The starting design is a 73-residue helical minibinder that rests against a sheet of strands, and the loops beside it, on a DUF1849 family protein from Rhodoblastus. Every structure here is computed, as is every verdict on whether a mutation helps, harms or preserves binding; nothing is measured.

Target: MRLTARLLLGLMACGAAQTAARAEPPPPSLASHRALYQLRMADATGTKAPAAADGMISYRFSSDCDFYAQTLRQAIDMQPQEGARQVSESRISTYEDGRGQDFRFATNETGSRGEEVEGRAQRGKDALAIALSSPHPQKMSADSTVLFPTQHIAQLIQAAERGDKILLARVFDGSADGRKIFNVTAVIGAPRRTADSDHAAAAPQLRGLRRWPVALSYFAEGARDSLPDYVLSYDLYENGVSTNLRLDYGDYALVGELERIEFPPPARCHK

Starting design: MSSKEGFKVLEALAEEWNKAKTDEELREGVKKVASTDLFKKLRSNEKKFSNFLDFLSKQLPEIYNILIDILYG

The two are predicted to dock like this:
Amino acid sequence: MRLTARLLLGLMACGAAQTAARAEPPPPSLASHRALYQLRMADATGTKAPAAADGMISYRFSSDCDFYAQTLRQAIDMQPQEGARQVSESRISTYEDGRGQDFRFATNETGSRGEEVEGRAQRGKDALAIALSSPHPQKMSADSTVLFPTQHIAQLIQAAERGDKILLARVFDGSADGRKIFNVTAVIGAPRRTADSDHAAAAPQLRGLRRWPVALSYFAEGARDSLPDYVLSYDLYENGVSTNLRLDYGDYALVGELERIEFPPPARCHK
Amino acid sequence: MSSKEGFKVLEALAEEWNKAKTDEELREGVKKVASTDLFKKLRSNEKKFSNFLDFLSKQLPEIYNILIDILYG
Repeated sequence: MRLTARLLLGLMACGAAQTAARAEPPPPSLASHRALYQLRMADATGTKAPAAADGMISYRFSSDCDFYAQTLRQAIDMQPQEGARQVSESRISTYEDGRGQDFRFATNETGSRGEEVEGRAQRGKDALAIALSSPHPQKMSADSTVLFPTQHIAQLIQAAERGDKILLARVFDGSADGRKIFNVTAVIGAPRRTADSDHAAAAPQLRGLRRWPVALSYFAEGARDSLPDYVLSYDLYENGVSTNLRLDYGDYALVGELERIEFPPPARCHK
Repeated sequence: MSSKEGFKVLEALAEEWNKAKTDEELREGVKKVASTDLFKKLRSNEKKFSNFLDFLSKQLPEIYNILIDILYG
């Protein structure tokens, strides 16, 4: 069995929403932060699951008023039921402008000899133009309503604040081969306030914040079956922080516990 | 397109759930979606409908339980 590390972008925090409609919650104020998650295996079933898996996610989100940048590194140490131990590491870096017009991404993956994927997406009048520069130049287009990852999380927080139970969106996050559009179904649970019995002792900046349990199911657009590629669940804080991660790949899941979080000083926004 | 039908049915269910204020309103909303031609088209493909139900049972169990009761109850 060969497991390629799948980069997880659903932890992204989000930027300003340019909504003009009535009764919309304001765009969320997203906190710049760095988070470290410890991963361990859960819910392994059948013969396709590994015998063991653990790892970590290192996540950085920077909000600089005019743009959003993130870096995610994931390292997985996996023992298949048959075959040699596999160690994989994945990186993705993204940049997204504050108005959702320009998105740049770069990914690379080790252990599988995966190629570096690099590209950008630019929102035009009628379409989203996607251009890969690596591994090979390639162009494609998508519907102009497809969201970048930060837009998606902002809309998710706004939906949660409205009391919505479900948000459907199409997302381009540059993951995998840099060419996939995902239909994402987000299920939003009841809000909770952060109590001291949670991660609040390790992260006092989360105390008193509202959070929602969310489950995001990712369906590659154009896929022939109705099964999600993966399901990502976590507690989403109103400032964009995520905790209690669960990455469900079907035959097994990885659960991620927040081990460390840091909040750098707030960036000054220009006027 | 078959995956599009599942997604469109999900959109209709999401709209009904987001606006429902009571369990009765939710049930009536689910019943309304289950009566549409779009839903019947999705249901006519056994593999896709089974996958759709598996998704609901895992991610939207409240809607799943209501829908199963409407269809098979």

Binder helix 1 runs along the target's strands. Phe7 meets target Leu168 and Asn183, Leu10 touches Leu168, Ala14 sits against Ile166, and Trp17 covers Lys165 and Ile166. Binder Asn18 lies beside target Asp164 and hydrogen bonds to the backbone of Lys165 and Ile166. From helix 4, Phe55 reaches target Thr185 and Phe219, and the binder's loop residue Leu60 also leans on Ile166.

The first variant is Ser3Asn/Phe55Trp, which on this prediction would make binding stronger than in the starting design. Trp55 keeps the contacts with target Thr185 and Phe219, extends to Pro228 and Ser217, and hydrogen bonds to the serine. An indole offers both a broader face and an NH donor, which plausibly suits this partly polar patch. Position 3, previously without a steady partner, gains a backbone-to-backbone hydrogen bond with target Ala223. Either mutation could contribute, and both carry into the new running best.

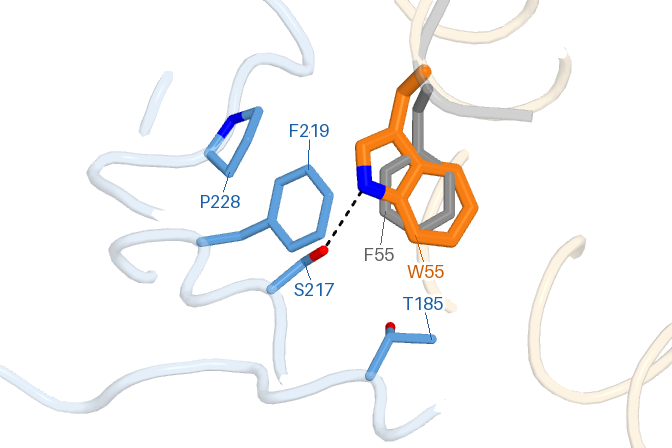
Phe55Trp beside target Thr185, Ser217, Phe219 and Pro228, with the old side chain gray, the new one orange and target residues blue, as in all the close-ups. Here and below, any dashes link polar atoms that lie close in one sampled model; a bond that most other predictions lack is treated as absent in the text.

Relative to the running best, Lys48Leu/Leu60Lys seems to strongly disfavor complex formation in the model. Lys48 only grazes target Arg224 and Ser226, while Leu48 settles against Asp225. Leu60 sits on target Ile166 and Val187, but Lys60 just brushes the valine, and the Asn3 backbone bond also goes. A charge facing two hydrocarbon side chains is a likely cost, though leucine beside an aspartate is no natural match either. Neither mutation is kept.

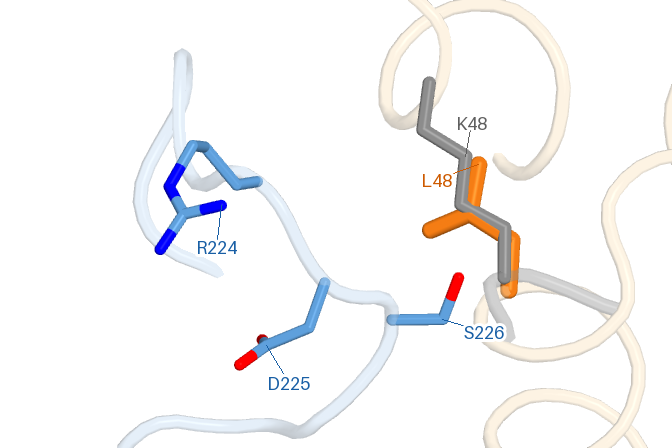
Lys48Leu near target Arg224, Asp225 and Ser226.

When you put Ala14Asp/Gln59Ala into the binder, predicted affinity falls steeply. The model cannot place this variant reliably, so only the old contacts offer clues. Ala14 lies against target Ile166, where a short carboxylate would probably lose water without finding a partner. Gln59 has only glancing contacts with target Val187, Ala215, Ser217 and Val231. That makes position 14 the likelier cause, but the pair is dropped without being separated.

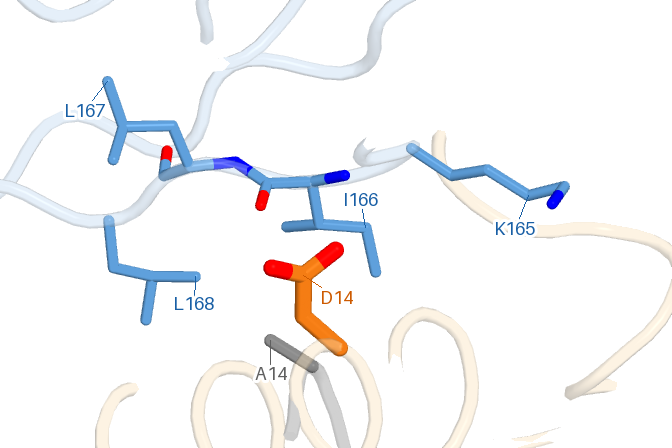
Ala14Asp, laid onto the earlier design's pose, with target Lys165, Ile166, Leu167 and Leu168.

Against the running best, Ala14Gly/Leu60Glu is predicted to leave a poorer binder. Without its methyl group, position 14 hardly reaches target Ile166. Glu60 leaves that isoleucine altogether and keeps only a faint touch on Val187. Both mutations take nonpolar cover from the same patch, and glycine may also loosen helix 1. The running best stands.

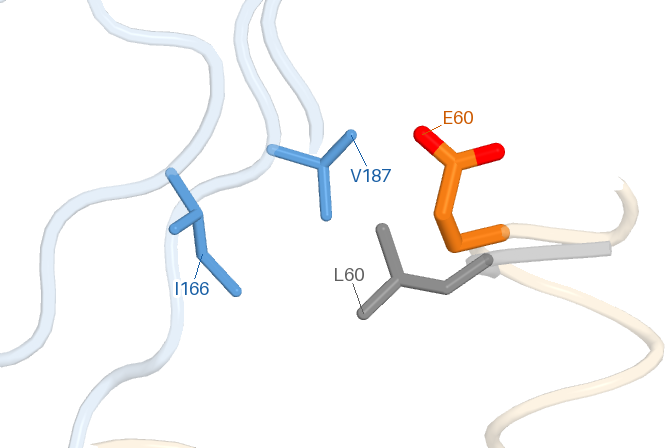
Leu60Glu beside target Ile166 and Val187.

The Asn51Tyr/Trp55Val variant will presumably show much weaker binding than the running best. The binder is modelled in a different pose. Asn51 lies against target Ser226 and Leu227, whereas Tyr51 contacts and hydrogen bonds to Arg246. Val55 has no lasting target contact. Valine is probably too short to fill the tryptophan's site, and the new bond evidently does not compensate, so both mutations are discarded.

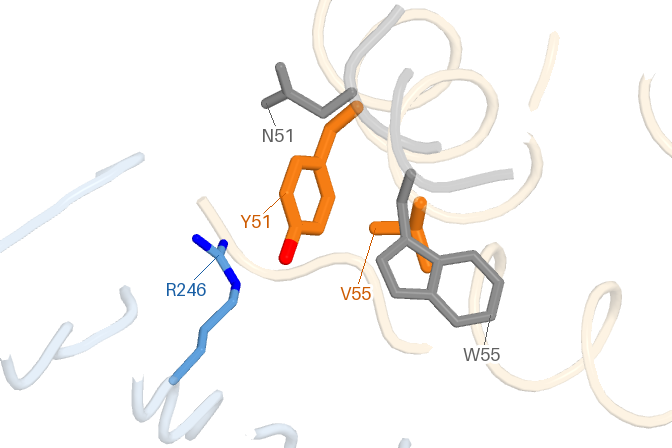
Trp55Val/Asn51Tyr, with the old binder laid onto the new pose and target Arg246 drawn.

On this prediction, Glu11Trp/Trp55Leu would make binding far weaker. No dependable pose emerges. In the running best, Glu11 rests on target Leu168, and an indole there may be too bulky to let the helix lie close. Leu55 stays hydrophobic but has neither the tryptophan's reach nor a donor for target Ser217. Either could explain the loss, and neither goes forward.

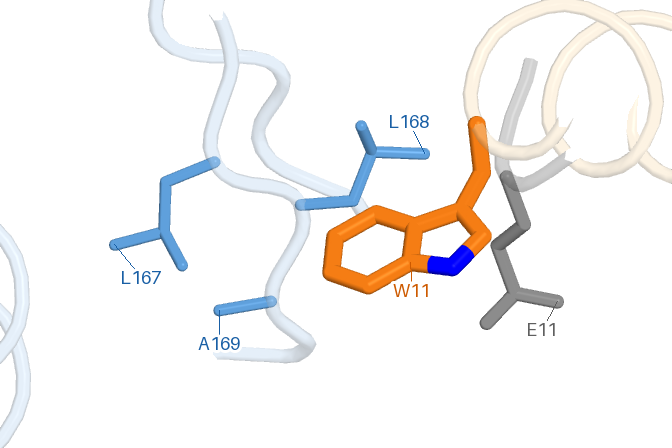
Glu11Trp, laid onto the earlier design's pose, with target Leu167, Leu168 and Ala169.

Relative to the running best, Glu11Ala/Ala14Ser is computed to disfavor complex formation. Ala11 scarcely reaches target Leu168, which the longer glutamate lies against. Ser14 still touches Ile166, but brings a hydroxyl to a nonpolar surface. Binder Leu10 gains contact with target Thr185, while Asn3 loses its bond to Ala223. Thinner, more polar cover over the two hydrophobic residues may account for the decline. The variant is set aside.

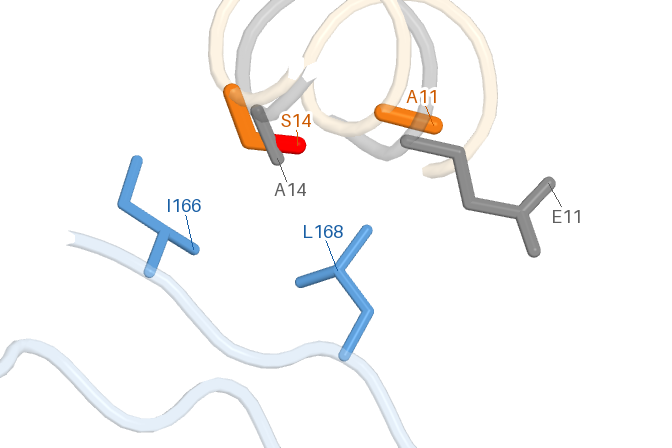
Ala14Ser/Glu11Ala against target Ile166 and Leu168.

With Asn18Asp/Trp55Phe in the binder, predicted affinity drops sharply. The model finds no convincing placement. Phenylalanine gives up the bond to target Ser217, but the starting design docks with Phe55, so suspicion also falls on Asp18. The asparagine amide can both donate and accept hydrogen bonds at the backbone of target Lys165 and Ile166. Aspartate cannot donate, and it would put a negative charge next to target Asp164. The running best is unchanged.

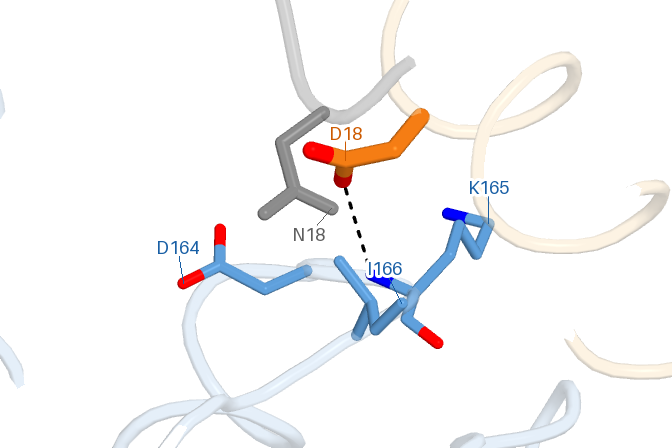
Asn18Asp near target Asp164, Lys165 and Ile166.

Against the running best, Phe7Gln/Asp54Ser is predicted to give a much better binder. Gln7 gives up target Leu168 and stays against Asn183, a reasonable neighbor for an amide. Position 54 has no persistent target contact before or after. The larger change is at the binder's N-terminus: Met1 now lies on target Phe219 and hydrogen bonds through its backbone to Asn183, and Ser2 bonds to the backbone of Ala220, although the Asn3 bond to Ala223 is lost. Removing the phenyl ring may let the terminus settle, but the effect of removing the charge at 54 cannot be separated from this. Both mutations join the running best.

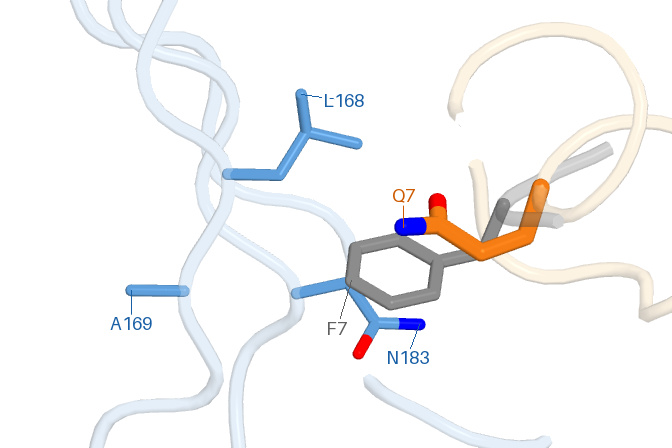
Phe7Gln with target Leu168, Ala169 and Asn183.

The Met1Gln/Leu60Gln variant is expected to bind far more weakly than the new running best. Gln1 leaves target Phe219 and Asn183 and only skims Arg224. Binder Ser2 loses its contact with Ala223 and its bonds to the backbone of Ala220 and Asp225. New contacts from Asn3 to target Asp225, and from the Lys48 backbone to Ser226, apparently do not make up for this. Gln60 still touches Ile166 and Val187, so any cost there would presumably come from its polarity. Neither mutation is retained.

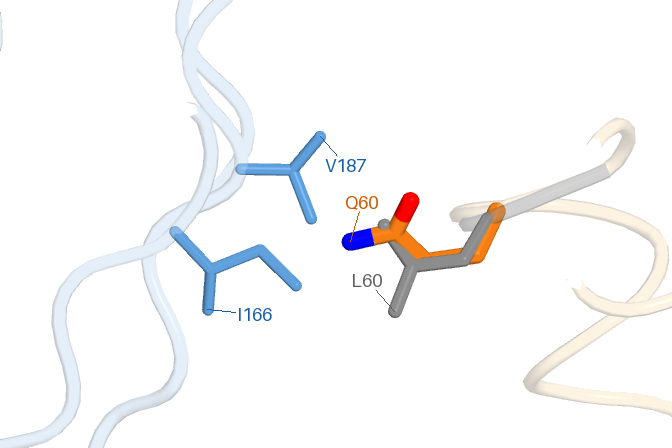
Leu60Gln beside target Ile166 and Val187.

On this prediction, Met1Glu/Gln59Ser would make binding weaker. The pose shifts, and Glu1 finds no stable partner. Ser2 loses both bonds to the target backbone and picks up contact with Gly222, while Asn3 bonds to the backbone of Ala223 and Asp225. Ser59 remains marginal, near target Val187 and Ser217. A carboxylate is a poor substitute for methionine on the ring of Phe219, which may be why the terminus rearranges. The pair is dropped.

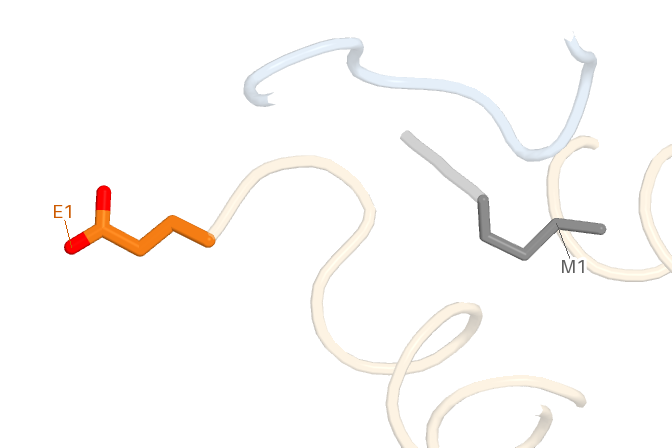
Met1Glu, with the old binder laid onto the new pose and no target residue close enough to draw.

Relative to the running best, Ser2Leu/Trp55Asn seems to heavily disfavor the modelled complex. The binder adopts another pose, in which Leu2 only brushes target Leu227 and Pro228 and Asn55 holds nothing steadily. Leucine has no hydroxyl to offer the target's loop backbone, and asparagine lacks the indole's broad surface. Two anchoring points probably fail together, and the running best stays.

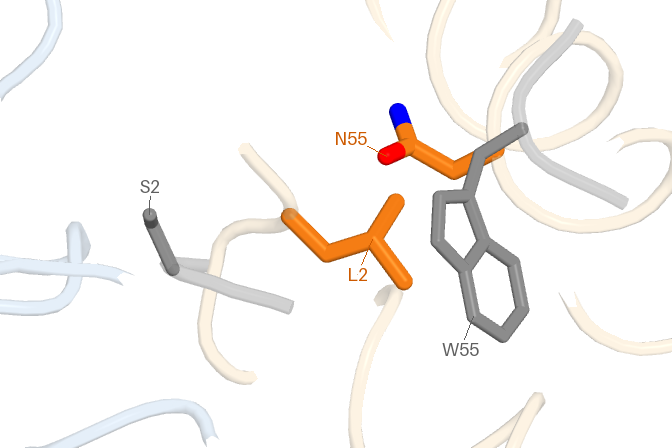
Ser2Leu/Trp55Asn, with the old binder laid onto the new pose and no target residue near enough to show.

When you put Leu10Tyr/Asn18Ser into the binder, computed affinity falls a long way. The variant's position on the target is left uncertain. Leu10 fits against target Leu168 and Thr185, where a rigid tyrosine ring may crowd the helix. Serine is shorter than Asn18 and is unlikely to reproduce its bonds to the backbone of target Lys165 and Ile166. Neither mutation is carried on.

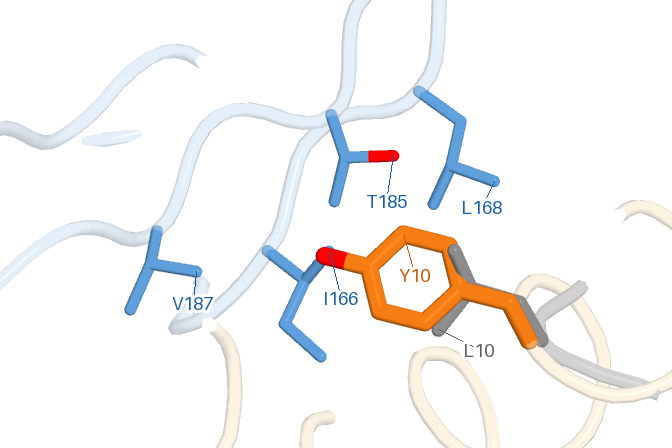
Leu10Tyr, laid onto the earlier design's pose, with target Ile166, Leu168, Thr185 and Val187.

Against the running best, Trp17Ile/Asn51Asp is predicted to make a better binder. Ile17 covers target Lys165 and Ile166 just as the tryptophan does, and Asp51 keeps the asparagine's place against Ser226 and Leu227. The unchanged contacts do not explain the gain, though they show that position 17 can reach these partners without an aromatic ring. Both mutations enter the running best.

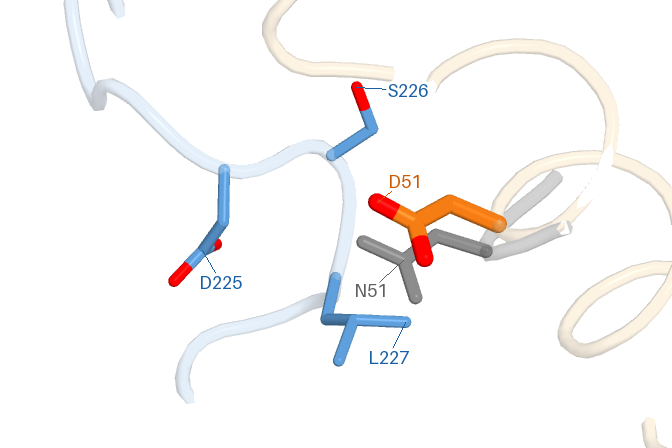
Asn51Asp near target Asp225, Ser226 and Leu227.

The Leu10Trp/Asn18Met variant will presumably bind much more weakly than the running best. Trp10 keeps target Leu168 and Thr185, adds Ile166 and hydrogen bonds to the threonine. Met18 touches Ile166 but cannot make the amide's bonds to the backbone. The pose shifts, and although the Lys48 backbone gains a bond to target Ser226, Met1 loses Asn183 and Phe219 and Ser2 loses Ala220. A richer contact at one position seems not to offset losses at both ends of helix 1. The variant is discarded.

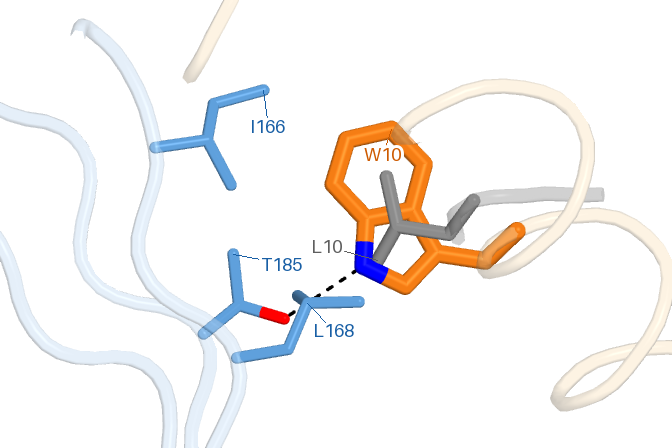
Leu10Trp with target Ile166, Leu168 and Thr185.

On this prediction, Leu10Met/Leu60Val would leave binding about the same. Met10 keeps target Leu168 but not Thr185, and Val60 leaves Ile166 and only just reaches Val187. Contact shrinks without an evident penalty. At position 60, where the lysine, glutamate and glutamine variants all decline, this suggests that staying nonpolar matters more than the exact fit. The running best keeps both leucines.

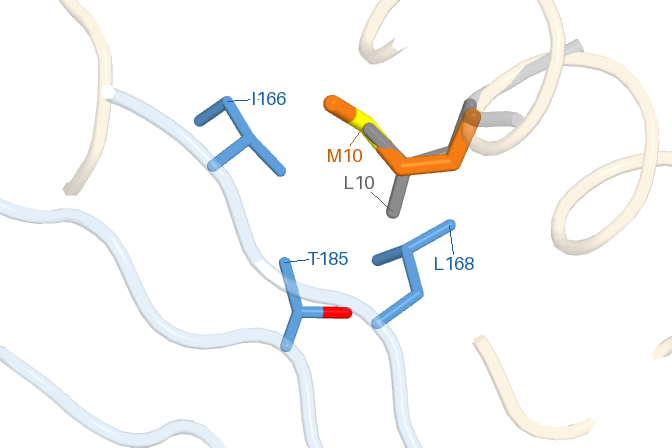
Leu10Met with target Ile166, Leu168 and Thr185.

Relative to the running best, Met1Ile/Ala14Glu appears in the model to disfavor complex formation. Ile1 still touches target Phe219, but its backbone bond to Asn183 is gone, as is the Ser2 bond to Ala220. A side chain branched so near the backbone may seat the terminus differently. Glu14 keeps the alanine's contacts with target Ile166 and Leu168 and adds a bond to the Leu168 backbone, yet it brings a charge to a hydrophobic patch. Neither mutation is kept.

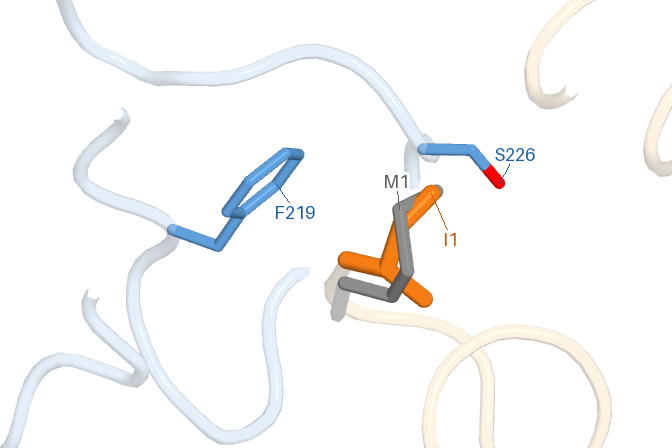
Met1Ile near target Phe219 and Ser226.

The best design overall is therefore the Trp17Ile/Asn51Asp variant, which differs from the start by Ser3Asn/Phe7Gln/Trp17Ile/Asn51Asp/Asp54Ser/Phe55Trp. It is predicted to bind far better than the starting design, and its interface is modelled with confidence.

Final design: MSNKEGQKVLEALAEEINKAKTDEELREGVKKVASTDLFKKLRSNEKKFSDFLSWLSKQLPEIYNILIDILYG

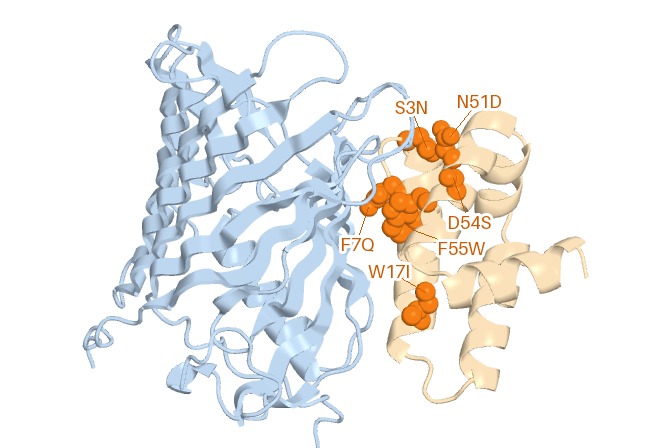
The whole final complex, with the target pale blue, the binder pale orange and the side chains that differ from the start as orange spheres.

Because the mutations come in pairs, what this target wants is inferred from patterns across variants. The predictions favor compact nonpolar cover for target Ile166, Leu168 and Val187: alanine at binder position 14, leucine or perhaps methionine at 10, isoleucine at 17, and leucine or perhaps valine at 60, with Glu11 long enough to reach Leu168. They favor an asparagine amide at 18 for the backbone of target Lys165 and Ile166, and tryptophan at 55 to span Thr185, Phe219 and Pro228 while bonding to Ser217. They also favor a seated N-terminus, with Met1 on target Phe219, Ser2 bonded to the loop backbone and Asn3 to Ser226. That seating first appears with Gln7 and Ser54, and Asp51 lies against the same target loop.

The predictions argue against polar or charged side chains at binder positions 14 and 60, glycine at 14, large aromatics at 10 and 11, anything smaller at 55, and the replacements tried for Met1, Ser2 and Asn18. They give little reason to chase a new hydrogen bond at the expense of these established contacts.